User: What is the target, and where on it is the site?

Model: It is an anti-sigma factor antagonist from Micromonosporaceae. The site is a mostly helical surface, with both nonpolar and polar side chains. Nothing here is measured in a binding experiment; all structures and outcomes are computed predictions.

User: This is the target: MTDGRWEMSPDLESTAAELSLTVVRDGAEVRVAADGEVDMSTADSLRDCLDELLDQKPEKVVVDLAGVTFLDSSGIATLVRAYNRAINQGAGLNVVNCQANVRRVLELTGLLAVMTEGT

And this is the starting design, a 63-residue minibinder: PLSERERVALQAEYFRRIFEVFEERLRRAGPGERAEIREDMEAVLDFAPDPETREELRRRIEQ

In silico complex, binder last:
Amino acid sequence: MTDGRWEMSPDLESTAAELSLTVVRDGAEVRVAADGEVDMSTADSLRDCLDELLDQKPEKVVVDLAGVTFLDSSGIATLVRAYNRAINQGAGLNVVNCQANVRRVLELTGLLAVMTEGT
Amino acid sequence: PLSERERVALQAEYFRRIFEVFEERLRRAGPGERAEIREDMEAVLDFAPDPETREELRRRIEQ
């Protein structure tokens, strides 16, 4: 019997952007290091990761953007959501190590100052 | 360096793009998520570059 069986091609399911997230916990502080691109195809992964971390009620979340080469409006929206959630539960959220292009976007939206305040 | 007018125009453009993302998420959201998304949109308005942009985007939250 050879009919009725077929395989789904990985290439046909693939999308363009990739994002890798690494979480390190240090007491009441959690750090997520992002590597890759944050856009419409990957932003939900970052959002889900940050939501899970904030559910654990940390005192502070640090988003390390050293490996982020591209951040569009989807990425900005994700960071705002996480920041808003952090503030609403009495925690802090900071971004660190932004590359020049990402830093520029955060400056133009006014978010850099509030997300790098303090530390 | 950009003039103040040019800087404000670029900021307004980015805020419009951010709101497009929020509006797309509203289309997919359940009832509880919608309230959270609107709260996030309100938080972004605190950074709007000028009163006209703020007012325009606030009206979009109400839709």
């Amino acid at each position: 019997m050879t009919d009725g069986r077929w395989e789904m091609s990985p290439d046909l399911e693939s999308t363009a952007a990739e994002l890798s997230l690494t979480v390190v916990r240090d007491g009441a502080e959690v750090r997520v290091a992002a590597d890759g691109e944050v856009d419409m195809s990957t932003a939900d992964s970052l959002r889900d990761c940050l939501d899970e971390l904030l559910d654990q009620k940390p005192e502070k979340v640090v988003v390390d953007l050293a490996g982020v080469t591209f951040l569009d409006s989807s990425g900005i929206a994700t960071l705002v959501r996480a920041y808003n959630r952090a503030i609403n539960q009495g925690a802090g959220l900071n971004v660190v190590n932004c590359q020049a292009n990402v830093r520029r976007v955060l400056e133009l939206t006014g978010l850099l100052a509030v997300m790098t305040e303090g530390t | 360096p950009l003039s103040e007018r040019e800087r404000v125009a670029l900021q307004a453009e980015y805020f419009r793009r951010i709101f497009e993302v929020f509006e797309e998420r509203l289309r997919r959201a359940g009832p509880g998520e919608r309230a959270e998304i609107r709260e996030d949109m309100e938080a972004v308005l605190d950074f709007a570059p000028d009163p006209e942009t703020r007012e325009e985007l606030r009206r979009r939250i109400e839709q």

What does R17Q+I18V do to the binder?

Model: This mutant comes out behind the parent, meaning the best design so far. It removes a charge and shortens a nonpolar side chain in helix 1. Neither design has a reliable pose, so contacts cannot explain the result.

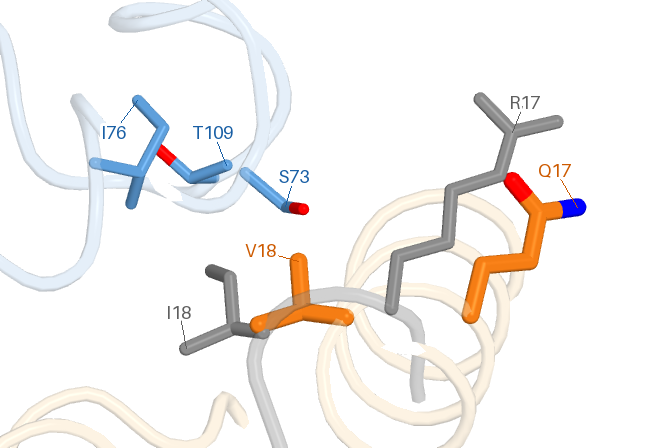
R17Q+I18V with target S73, I76 and T109; old side chains are gray, new ones orange and target residues blue. These views use one predicted model apiece and draw its polar contacts as dashes; the discussion ignores those that don't recur across predictions.

User: What about Y14R+E39K?

Model: The calculation disfavors it. Both mutations introduce positive charge, in helices 1 and 2 respectively, but the binder's placement stays uncertain.

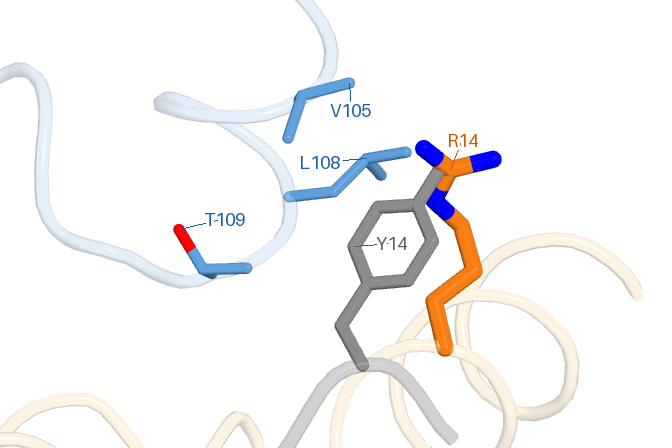
Y14R with target V105, L108 and T109.

User: And L2Y+E39T?

Model: It is about level with the parent in the prediction. An aromatic ring in the opening loop and a lost charge in helix 2 leave the pose unresolved.

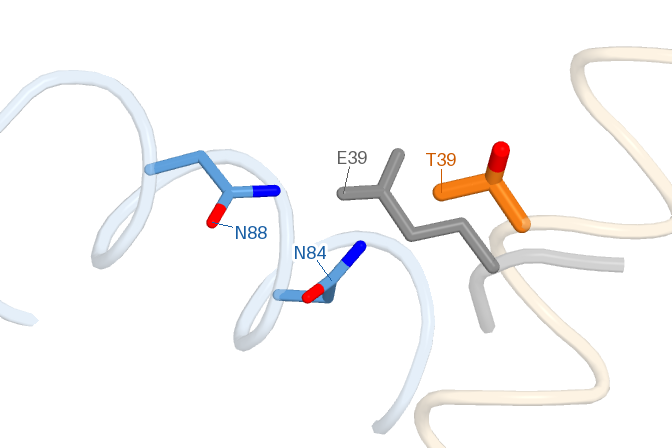
E39T with target N84 and N88.

User: How does Y14R fare alone?

Model: Predicted binding is weaker. Replacing this ring with a flexible, charged side chain is thus a setback even without E39K, though there are no dependable contacts to say why.

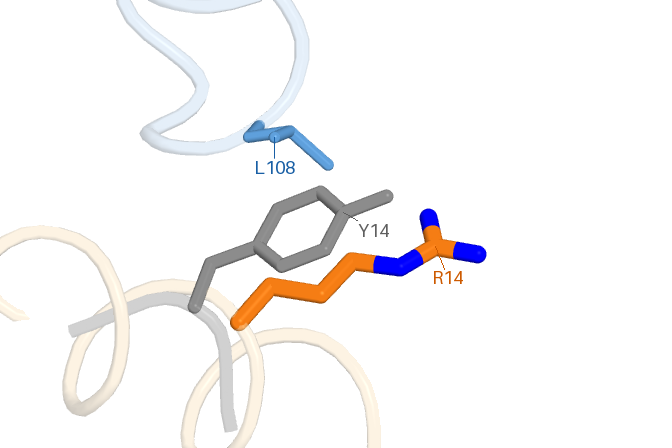
Y14R with target L108, the old binder laid onto the new pose.

User: What happens with D40Q?

Model: It falls behind in the prediction. An acid in helix 2 becomes a longer, neutral amide, and the model still cannot place the binder.

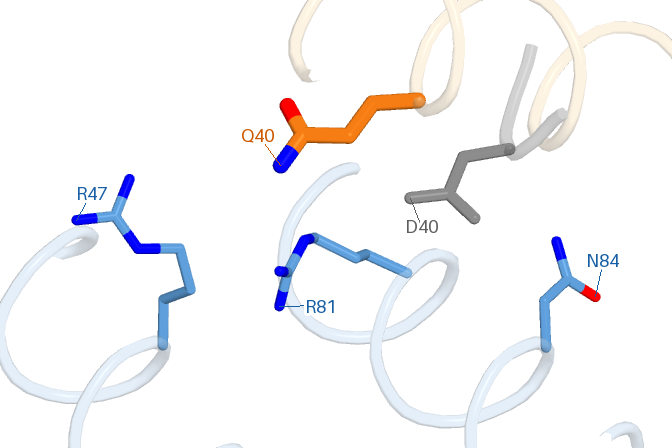
D40Q with target R47, R81 and N84.

User: And with Q11N+E39N?

Model: This pair is disfavored by the calculation. Both side chains get shorter and position 39 loses its charge, but no trustworthy pose points to a cause.

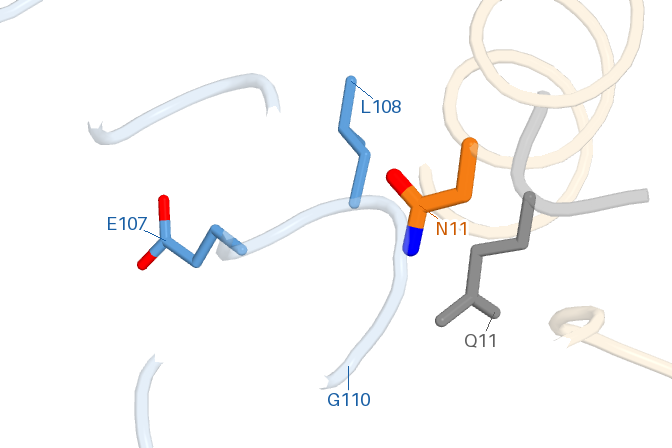
Q11N with target E107, L108 and G110.

User: How about Y14Q+E39S?

Model: Predicted binding is weaker, and the pose remains unsettled. Each mutant lacking Y14 has lost ground, which hints that its ring is useful, though E39S could contribute here.

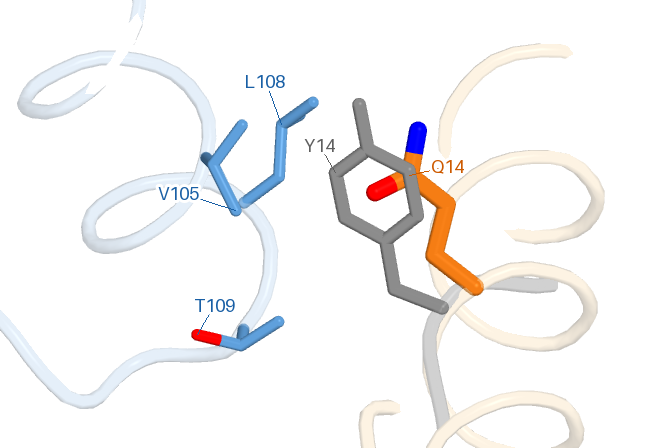
Y14Q with target V105, L108 and T109.

User: What does F15W+E52A do?

Model: It comes out far ahead in the prediction and becomes the parent. The binder now has a defined pose, with W15 in helix 1 resting against target T109 and L111 and hydrogen bonding to the T109 backbone. Tryptophan offers a broader ring than phenylalanine, plus an NH donor. A52 in helix 3 makes no lasting target contact, so W15 is the likelier cause, but the mutations are not tested separately.

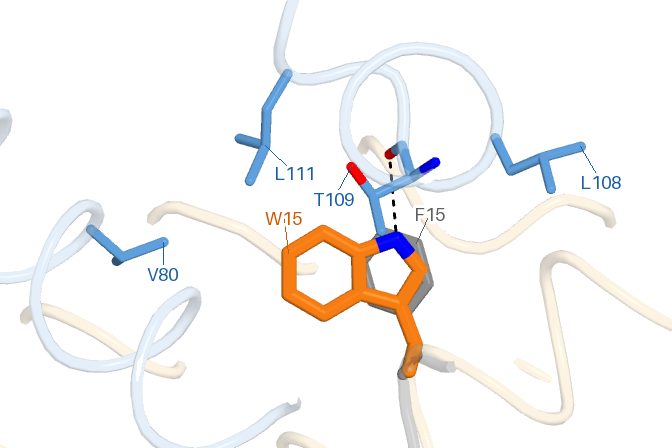
F15W with target V80, L108, T109 and L111.

User: What does I18V+E39S do to this parent?

Model: The calculation favors it, and both mutations are kept. V18 retains isoleucine's contacts with target S73 and I76 and adds A77. E39 had no consistent partner, whereas S39 hydrogen bonds to target N84. Binder W15 also reaches target I76 and V80. Smaller side chains may let the helices sit closer, though the credit cannot be divided. Each mutation appeared earlier in a losing pair, so the surrounding sequence seems to matter.

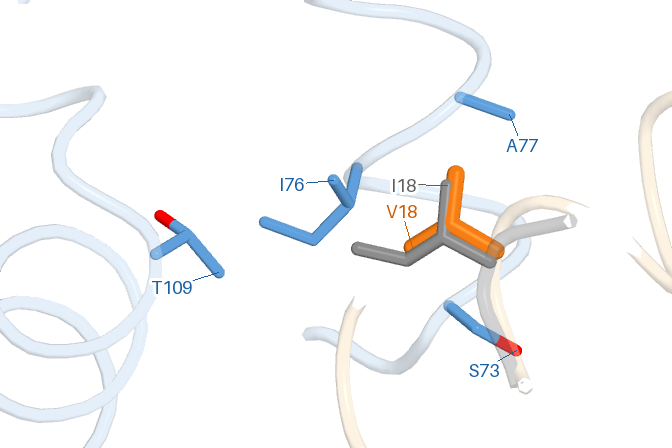
I18V with target S73, I76, A77 and T109.

User: And R7L?

Model: Predicted binding is weaker. Arginine and leucine alike only graze target L108 from helix 1, and binder Q11 even gains a hydrogen bond to the L108 backbone. The contacts do not account for the loss.

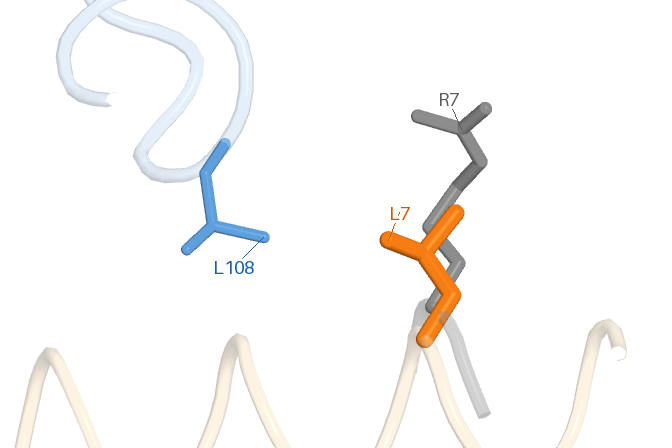
R7L with target L108.

User: What about R25S+E33D?

Model: The mutant trails the parent in the prediction. R25 in helix 1 hydrogen bonds to target T78, and E33 in helix 2 forms a salt bridge with target R47. Neither replacement holds a contact. Aspartate preserves the charge, so reach is probably what it lacks, though either mutation could drive the result.

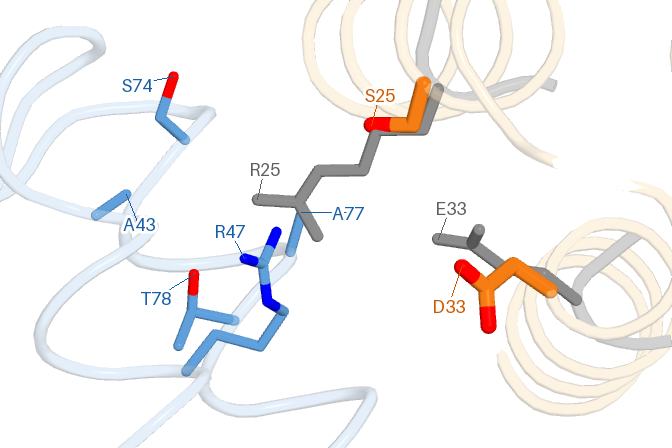
R25S+E33D with target A43, R47, S74, A77 and T78.

User: How does E33Y+D40S fare?

Model: The calculation strongly disfavors it. Y33 gives up the salt bridge to target R47 and merely brushes R81. S40 still lies against R81 but lacks aspartate's hydrogen bond to target N84. Removing both acids beside these arginines plausibly spoils the charge match, although their separate effects are unknown.

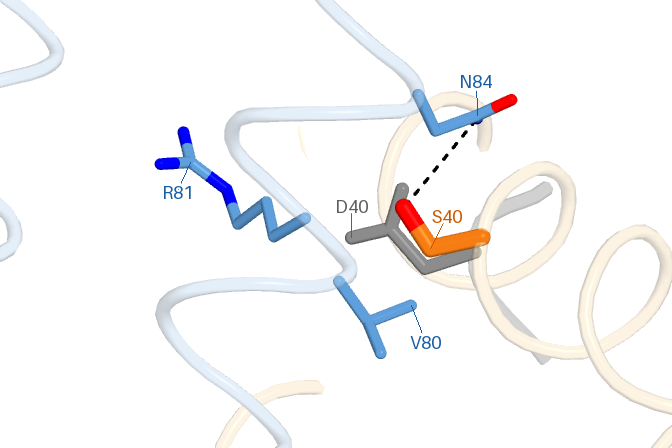
D40S with target V80, R81 and N84.

User: What happens with V44A?

Model: Predicted binding is stronger, making this the new parent. V44 in helix 2 presses against target V80, while alanine hardly reaches it. Less contact does better here, perhaps because branched valine crowds the interface or because alanine suits a helix better.

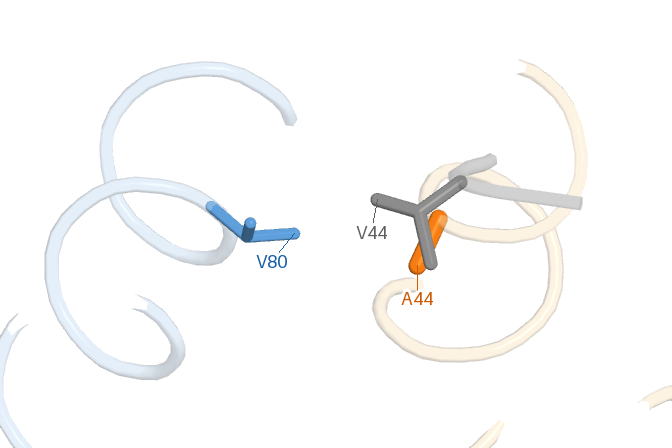
V44A with target V80.

User: And F22I?

Model: It lands far behind in the prediction. F22 in helix 1 covers target A77 and V80, but isoleucine keeps only A77. Binder R25 also ends up near target R47, pairing like charges. This single mutation suggests that nonpolar character is not enough, and that the ring's size and shape are needed to cover V80.

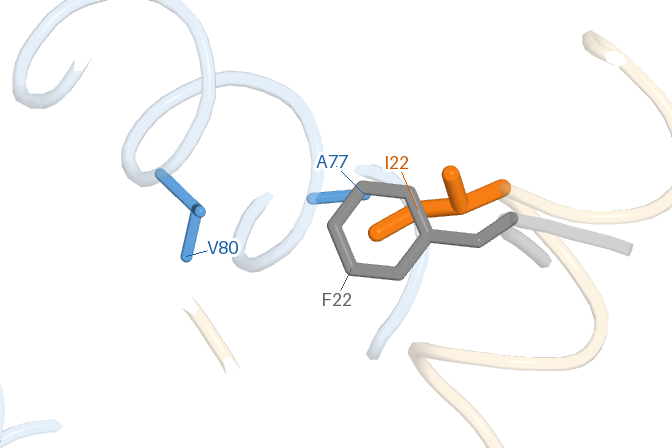
F22I with target A77 and V80.

User: What does E62N do?

Model: Predicted binding is essentially unchanged, so the parent stays. Neither side chain engages the target from the end of helix 3. Binder R25 picks up a hydrogen bond to the target S74 backbone, without evident benefit.

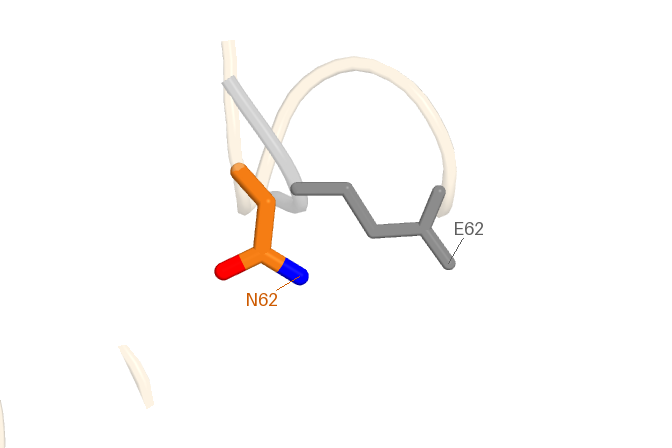
E62N, with no target residue close enough to be drawn.

User: How about L10V?

Model: The calculation rates it about even with the parent, and it is not kept. Valine in helix 1 meets target L108, where leucine had no stable contact, but the added packing brings no clear gain.

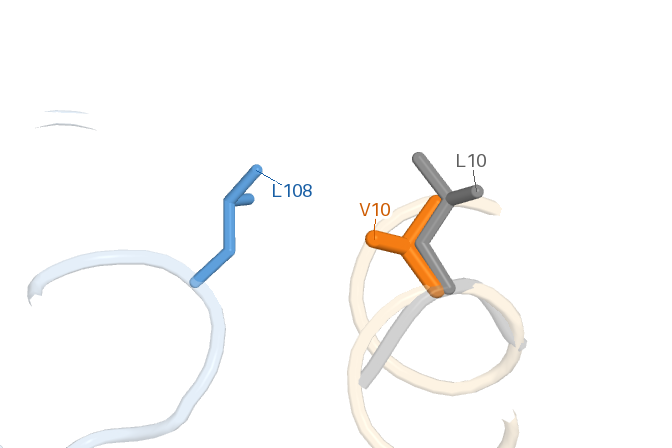
L10V with target L108.

User: And D40E+F47L?

Model: Predicted binding is much weaker. E40 preserves aspartate's packing and salt bridge with target R81 but loses the hydrogen bond to N84. F47 in helix 2 lies on target G110, L111 and V114; leucine keeps L111 but shifts to V80 and Y83.

Elsewhere, binder W15 loses target I76 and V80, Q11 trades its backbone hydrogen bond from target T109 to L108, and R25 approaches the positive target residues R47 and R81. The whole interface seems to slip, and neither mutation can be blamed alone.

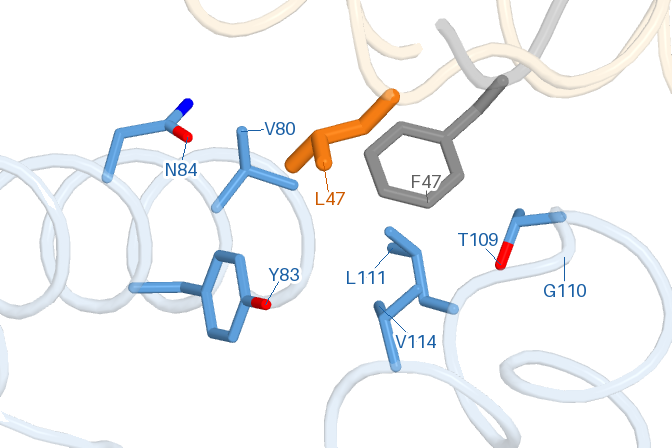
F47L with target V80, Y83, N84, T109, G110, L111 and V114.

User: Which design is best overall?

Model: The parent carrying F15W+I18V+E39S+V44A+E52A comes out far ahead of the start, with a confidently predicted interface. Its sequence is: PLSERERVALQAEYWRRVFEVFEERLRRAGPGERAEIRSDMEAALDFAPDPATREELRRRIEQ

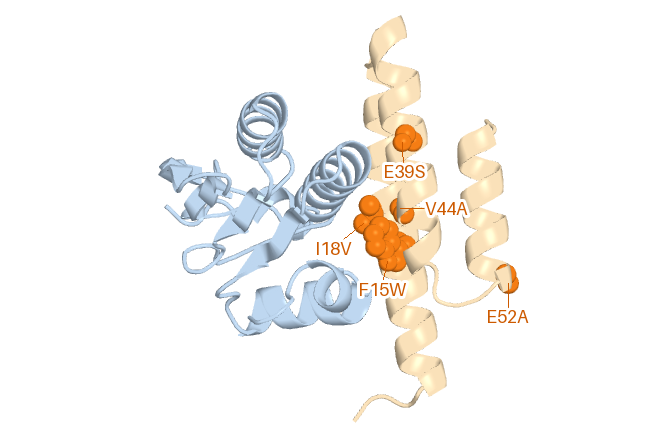
The final complex, with the target pale blue, the binder pale orange and side chains that differ from the start as orange spheres.

User: What does this target want from a binder?

Model: The predictions favor aromatic side chains over its nonpolar surface. Binder W15 covers target I76, V80, T109 and L111 and hydrogen bonds to the T109 backbone, as Q11 also does. F22 covers target A77 and V80, F47 covers G110, L111 and V114, and Y14 lies on V105 and T109.

Around these rings, compact residues are favored: binder V18 and V21 near target S73 and A77, A43 against target N84, and A44 beside target V80. The polar edge suits matched partners, with binder E36 and D40 forming salt bridges to target R81, S39 and D40 hydrogen bonding to N84, and R25 to T78.

The predictions argue against replacing the rings with aliphatic or polar side chains, most clearly at binder position 22, and against the bulkier valine at 44. Mutants that alter R25, E33 or D40 also fall behind, though those results mostly come from paired mutations. An extra contact alone is no reason to expect stronger binding.